# Designing a minibinder against a Bacillales sigma-70 region 4 protein

The target is an RNA polymerase sigma-70 region 4 domain-containing protein from Bacillales.

Target sequence: MSKFAWLKDYREIEMDIIYLENNLERTKKHLDRFVSGDLQNVKLTAESDGAKLEEHIERIEWELAYKMNDLHDIKRMVQKFEQVDHQILYGRYIEGKTFDEIADDIGYSKGTVYNKHAALMKTIGYLDELSV

Starting binder: DDLDELTKEAADRLLEPLGKLDKPAADKVRKAFEKVDDDDEDAIDEFFDLLREVFKGIRKQPDSPDVDEFEELFPYLMFALLRRRRELRRRRR

The two are predicted to dock like this:
Amino acid sequence: MSKFAWLKDYREIEMDIIYLENNLERTKKHLDRFVSGDLQNVKLTAESDGAKLEEHIERIEWELAYKMNDLHDIKRMVQKFEQVDHQILYGRYIEGKTFDEIADDIGYSKGTVYNKHAALMKTIGYLDELSV
Amino acid sequence: DDLDELTKEAADRLLEPLGKLDKPAADKVRKAFEKVDDDDEDAIDEFFDLLREVFKGIRKQPDSPDVDEFEELFPYLMFALLRRRRELRRRRR
Repeated sequence: MSKFAWLKDYREIEMDIIYLENNLERTKKHLDRFVSGDLQNVKLTAESDGAKLEEHIERIEWELAYKMNDLHDIKRMVQKFEQVDHQILYGRYIEGKTFDEIADDIGYSKGTVYNKHAALMKTIGYLDELSV
Repeated sequence: DDLDELTKEAADRLLEPLGKLDKPAADKVRKAFEKVDDDDEDAIDEFFDLLREVFKGIRKQPDSPDVDEFEELFPYLMFALLRRRRELRRRRR
């Protein structure tokens, strides 16, 4: 398992949120047409198709809330690092920049950024092992 | 019935950073949340839709302490409202 797995997840979680939002919108439109068309006076039940759509919507909403919380947790972890270390982690994993772009932004050589990043990954990997 | 204390506290706390970031959105959120205190499932649904749109707007802004505080509080408020709506739906059955 990669030592960087949870940091690399930030931008994938952002994409997941976009897909979930689109799915939620479509499912809500589906439910609205179902309820407003044929069953205006019928209460939804656990066995009805409308109740199944409501449960699906709720699962998406819970997953969205969890993923939004995960994005914040990753930002909070990155914020525990200071100065150059923070700039490297934030630029690489939150902003999606290359090491060349980061080096240019902070005024360091690519080699220095590489070495600092490697040291950071060792520190983070150690912390992951302790949290097991 | 009485899970609302933490939910009200989260909503009140969220309004301060939101008011600094987007005053019109904060005013809308305040008014919409006033309706959520009733046993009104539709008010919760409308509030959810509003919160999600506000969140999308906030995430487009540059990082700041107010953005960070909003992003911290937003999931807590969503979780509390999801539990409340689930309770109301259970009573409907």

All structures and binding effects described here are predicted by computation, and none has been measured.

## Along the binder's helix 4

The first variant puts aspartate in place of the binder's Pro75 and glutamine in place of its Arg92, and predicted binding is much weaker than for the starting design, our initial reference. Pro75 rests against target Asn69, while Arg92 forms a salt bridge with target Glu54. Losing either could matter, but the variant cannot be placed reliably on the target, and the two effects cannot be separated.

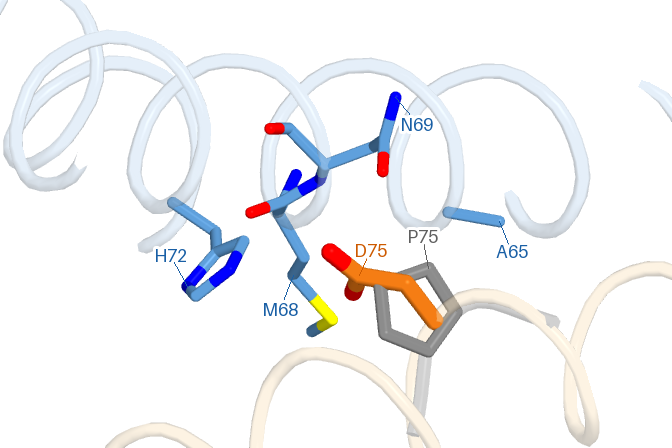
Aspartate in place of Pro75, overlaid on the reference pose, with the old side chain gray, the new one orange, and target Ala65, Met68, Asn69 and His72 blue. Here and below, any dashes link polar atoms that lie close in one sampled model; some don't hold up in repeat predictions, and the text doesn't count them.

Alanine in place of Arg52, together with tryptophan in place of Arg89, also gives a large predicted loss. In the reference, Arg52 pairs with target Glu21 and leans on Leu24, and Arg89 pairs with target Glu58 and lies against Glu54. The variant's pose is uncertain, but both swaps remove a positive charge facing an acidic surface, a plausible cost.

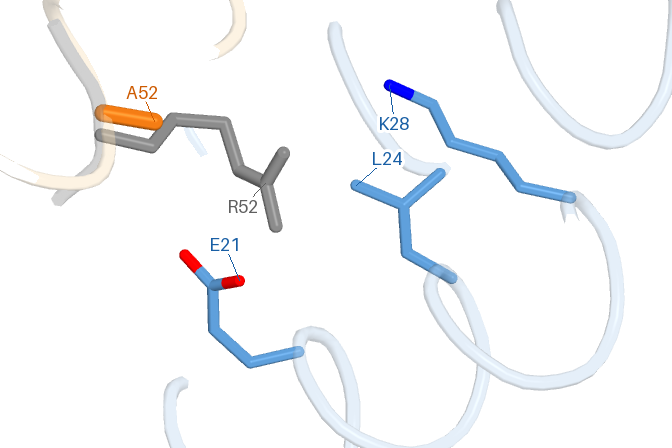
Alanine in place of Arg52, overlaid on the reference pose, with target Glu21, Leu24 and Lys28.

Glutamine in place of Asp68 with lysine in place of Arg83 is predicted to be neutral, so the reference stays. Asp68 only grazes target His72, and glutamine does little more, brushing His72 and Gln79. Lysine gives up most of Arg83's contact with target Trp62, suggesting that this contact is dispensable.

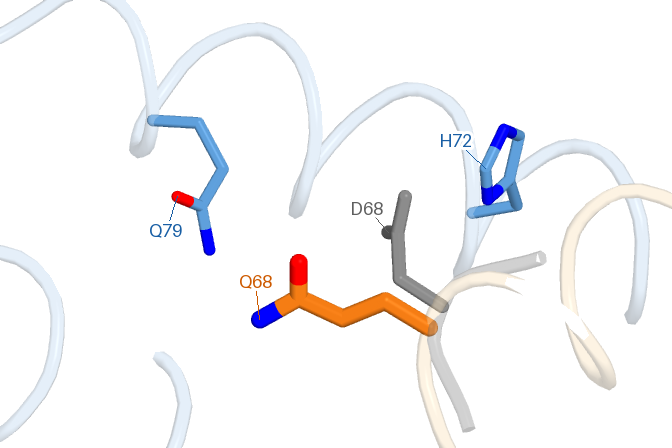
Glutamine in place of Asp68, with target His72 and Gln79.

With alanine in place of Pro65, predicted affinity decreases. Neither residue makes lasting contact with the target. Elsewhere, binder Phe79 gains contact with target Asn69 and binder Lys56 loosens against target Glu21, which does not clearly explain the result. Proline may help shape the start of helix 4.

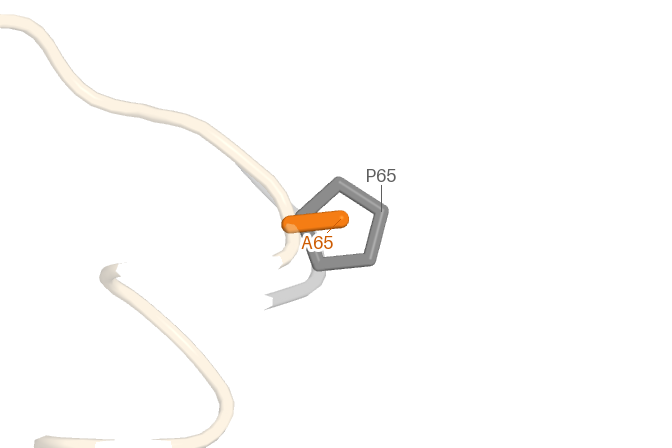
Alanine in place of Pro65, with no target residue near enough to draw.

Tyrosine in place of Arg89, on its own, is predicted to be strongly deleterious. No dependable pose emerges, but tyrosine cannot reproduce the salt bridge to target Glu58. Together with the earlier tryptophan variant, this suggests that the surface around target Glu54 and Glu58 suits a flexible, positive side chain better than an aromatic ring.

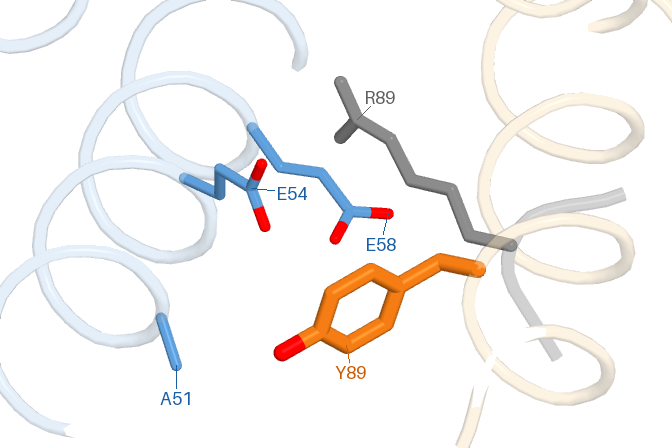
Tyrosine in place of Arg89, with target Ala51, Glu54 and Glu58.

## Helix 3 and the adjoining loop

Serine in place of Asp45 gives a predicted gain, and this variant becomes the reference. Neither side chain touches the target steadily, so the effect appears indirect. Binder Arg59 gains a hydrogen bond to target Tyr10 and contact with Leu71, while other contacts lapse, including the salt bridge from binder Lys56 to target Glu21. Removing a negative charge may help against a glutamate-rich face, though the contacts do not establish that.

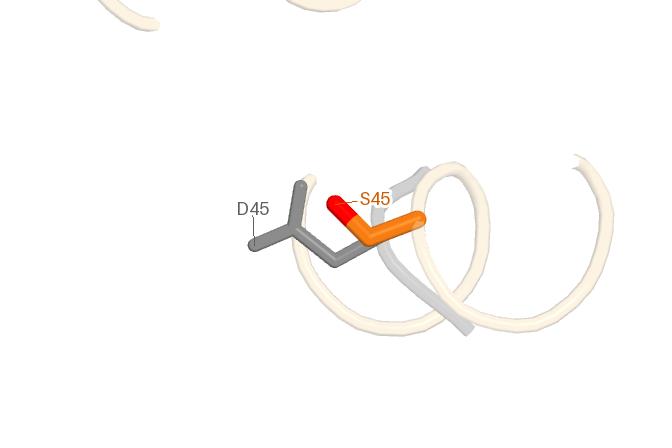
Serine in place of Asp45, with no target residue within drawing range.

Predicted affinity decreases sharply with lysine in place of Phe48 and tyrosine in place of Arg59. In the reference, Phe48 lies against target Glu61, and Arg59 reaches target Tyr10, Glu14 and Leu71. Lysine could disturb local packing and a rigid tyrosine might fit poorly, but without a trustworthy pose neither swap can be singled out.

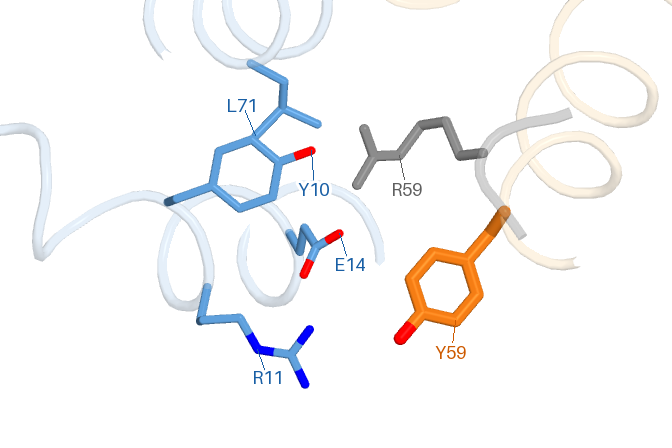
Tyrosine in place of Arg59, overlaid on the reference pose, with target Tyr10, Arg11, Glu14 and Leu71.

Valine in place of Arg59 leaves predicted binding about the same and is not kept. The salt bridge to target Glu14 and hydrogen bond to Tyr10 disappear, but so does an unfavorable approach to positively charged Lys75, which now has a backbone hydrogen bond with the valine. Binder Phe55 also picks up target Leu71. These gains may offset the losses, so a well-connected residue can still be replaceable.

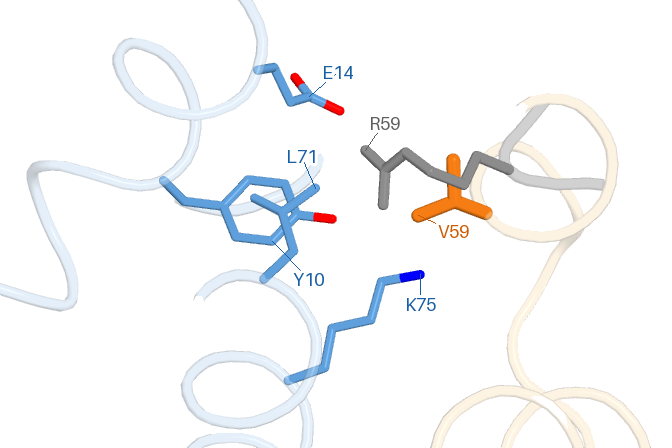
Valine in place of Arg59, with target Tyr10, Glu14, Leu71 and Lys75.

Glycine in place of both Arg59 and Asp63 is predicted to be highly deleterious. The swaps remove Arg59's side-chain contacts and the loop's contact through Asp63 with target Tyr90, and the binder's position becomes uncertain. Since valine is tolerated at 59, losing arginine's charge is probably not the whole explanation. The glycines may also loosen the helix end and loop.

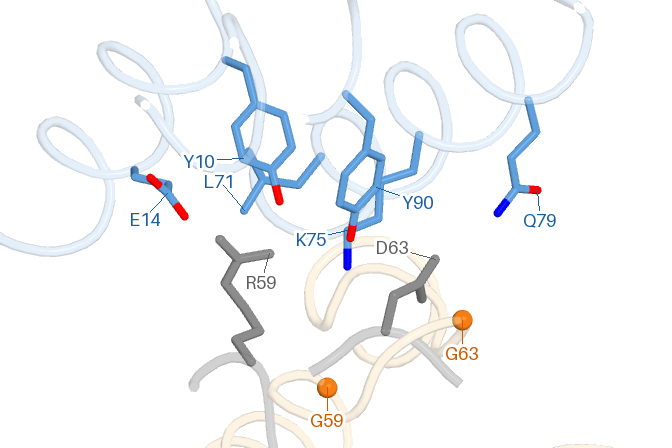
Glycine in place of Arg59 and Asp63, overlaid on the reference pose, with target Tyr10, Glu14, Leu71, Lys75, Gln79 and Tyr90.

Predicted binding is weaker with alanine in place of Arg59 and lysine in place of Arg93. Alanine keeps only a faint contact with target Lys75, and position 93 stays clear of the target with either residue. Alanine may be too small to compensate as valine does, although a contribution from the second swap cannot be excluded.

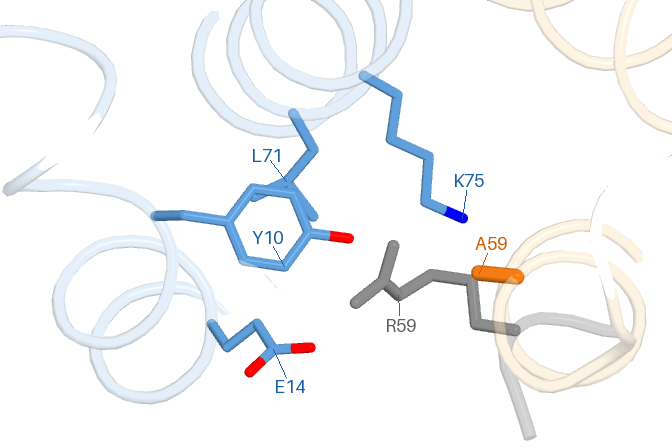
Alanine in place of Arg59, with target Tyr10, Glu14, Leu71 and Lys75.

Tyrosine in place of Phe48 plus glutamine in place of Arg83 is predicted to be neutral, and the reference is unchanged. Tyrosine retains the ring's contact with target Glu61 and adds a hydrogen bond to its backbone. Glutamine, like lysine before it, only skims target Trp62. Either both changes matter little or they cancel.

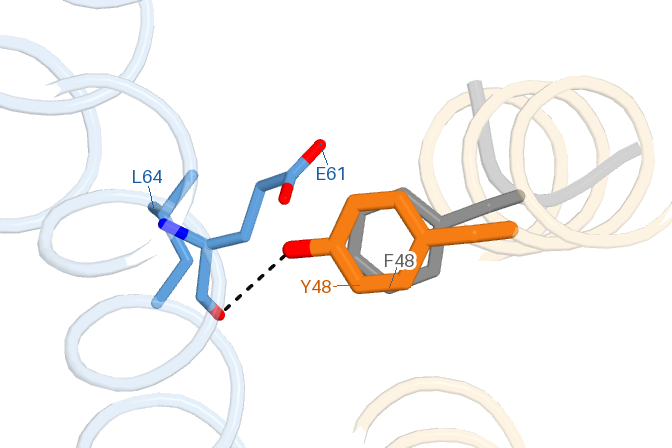
Tyrosine in place of Phe48, with target Glu61 and Leu64.

## The target helix bearing Trp62, His72 and Lys75

A large predicted loss follows from arginine in place of Glu41 and glutamine in place of Glu72. Reversing the charge at 41 looks attractive, since Glu41 sits near target Glu54, but the arginine finds no stable partner. Gln72 lies against target His72 and lacks the salt bridge Glu72 makes with target Arg76. The pose also shifts, and binder Arg92 loses target Glu54, so the damage may extend beyond the swapped sites.

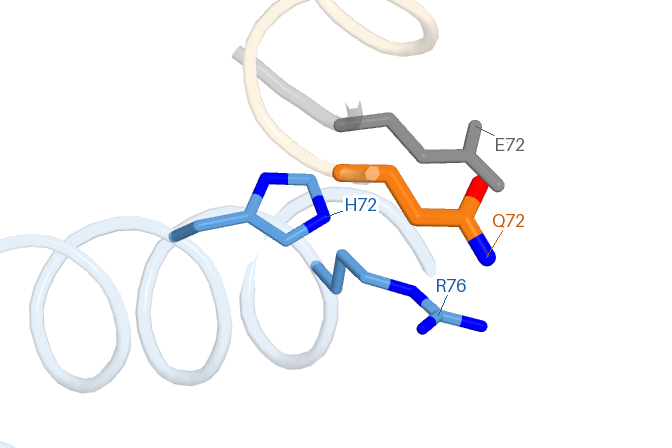
Glutamine in place of Glu72, with target His72 and Arg76.

Asparagine in place of Glu71 makes no appreciable difference to predicted affinity and is not carried forward. The salt bridge to target Lys75 gives way to a light touch on His72, while binder Lys56 regains its bridge to target Glu21. The Glu71 pairing therefore seems expendable.

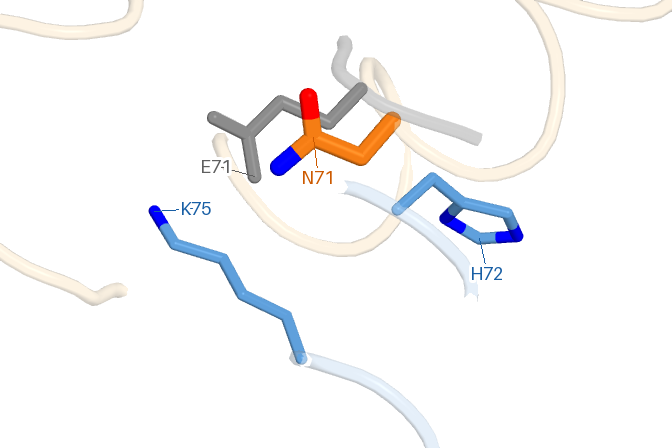
Asparagine in place of Glu71, with target His72 and Lys75.

Arginine in place of Lys56 with valine in place of Leu82 is predicted to be deleterious. Arg56 forms a salt bridge with target Glu21, where lysine simply rests against it. Valine keeps contact with target Trp62 but trades Glu61 for Glu58. Shorter, branched and less suited to a helix than leucine, valine is a plausible cause, though it is not tested alone.

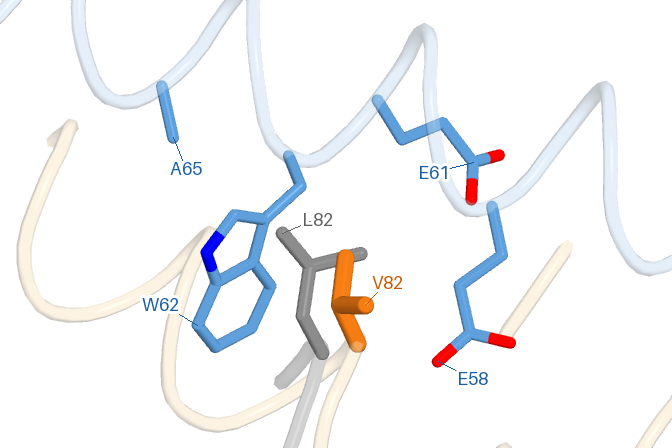
Valine in place of Leu82, with target Glu58, Glu61, Trp62 and Ala65.

For arginine in place of Glu71 and glutamate in place of Arg86, predicted affinity decreases. Each swap turns a salt bridge into a meeting of like charges: Arg71 with target Lys75, and Glu86 with target Glu58. Arg71 gains a backbone hydrogen bond with target His72, but binder Arg92 loses its bridge to target Glu54. Since an uncharged residue at 71 is tolerated, the likely problem is the added repulsion or the lost pairing at 86.

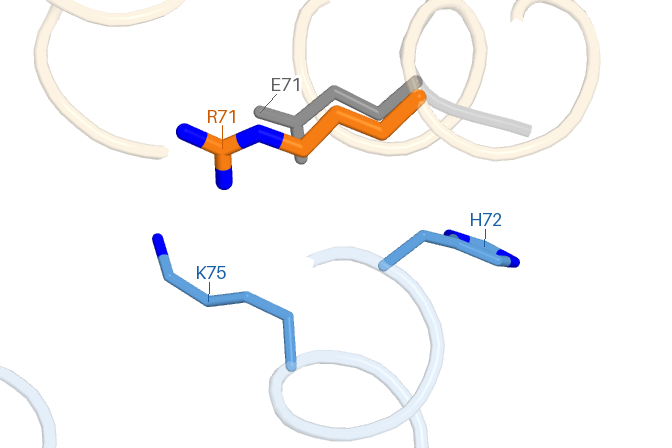
Arginine in place of Glu71, with target His72 and Lys75.

With tyrosine in place of Phe55 and phenylalanine in place of Asp68, predicted binding is stronger, and both swaps are kept. Tyr55 maintains the contact with target Met68. Where aspartate hardly reaches the target, Phe68 nestles against its His72, Lys75, Arg76 and Gln79, and binder Met78 also settles against target Ala65 and Met68. A ring can cover histidine and the hydrocarbon stretches of long polar side chains, which may explain why this pair gains where the glutamine variant does not. Still, neither swap is isolated.

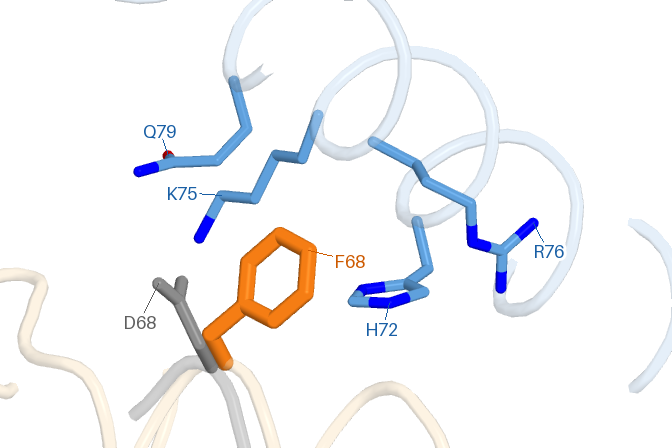
Phenylalanine in place of Asp68, with target His72, Lys75, Arg76 and Gln79.

## What the predictions favor at this interface

That last variant is the best overall, with a confidently modelled interface and much stronger predicted binding than the starting design. It carries Ser45, Tyr55 and Phe68.

Final binder: DDLDELTKEAADRLLEPLGKLDKPAADKVRKAFEKVDDDDEDAISEFFDLLREVYKGIRKQPDSPDVFEFEELFPYLMFALLRRRRELRRRRR

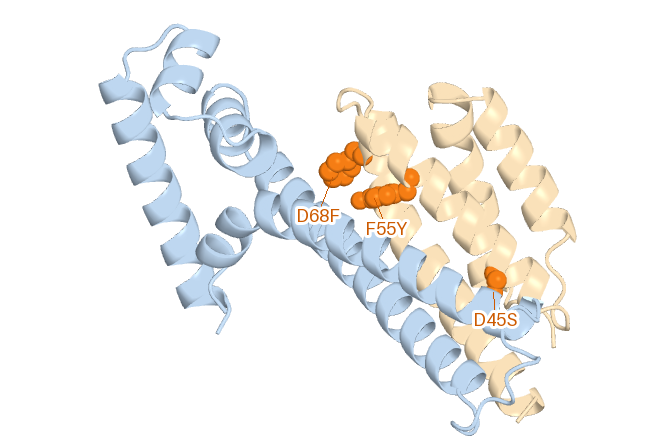
The final complex, with the target pale blue, the binder pale orange, and side chains that differ from the start as orange spheres.

The predictions favor a hydrophobic center. Binder Tyr55, Phe74, Pro75, Met78, Phe79 and Leu82 cover the target from Trp62 through Ala65 and Met68 to Asn69, although none is tested alone. An aromatic ring at binder position 68 extends that coverage to target His72 through Gln79.

Around this center, the modelled interface matches charges. Binder arginines at 85, 86, 89 and 92 face target Glu61, Glu58 and Glu54, with the clearest evidence for Arg89, while binder Arg52 and Lys56 meet target Glu21. Acidic binder residues at 63, 71 and 72 suit the region around target His72, Lys75 and Arg76. Away from direct contact, serine is favored over aspartate at binder position 45, and proline over alanine at 65.

There is latitude in the binder for tyrosine at 48, valine at 59, asparagine at 71, and lysine or glutamine at 83. The predictions argue against an aromatic at 89 and, less certainly because the swaps are paired, against shrinking Leu82, putting glycines at 59 and 63, or placing like charges opposite target Glu58 and Lys75.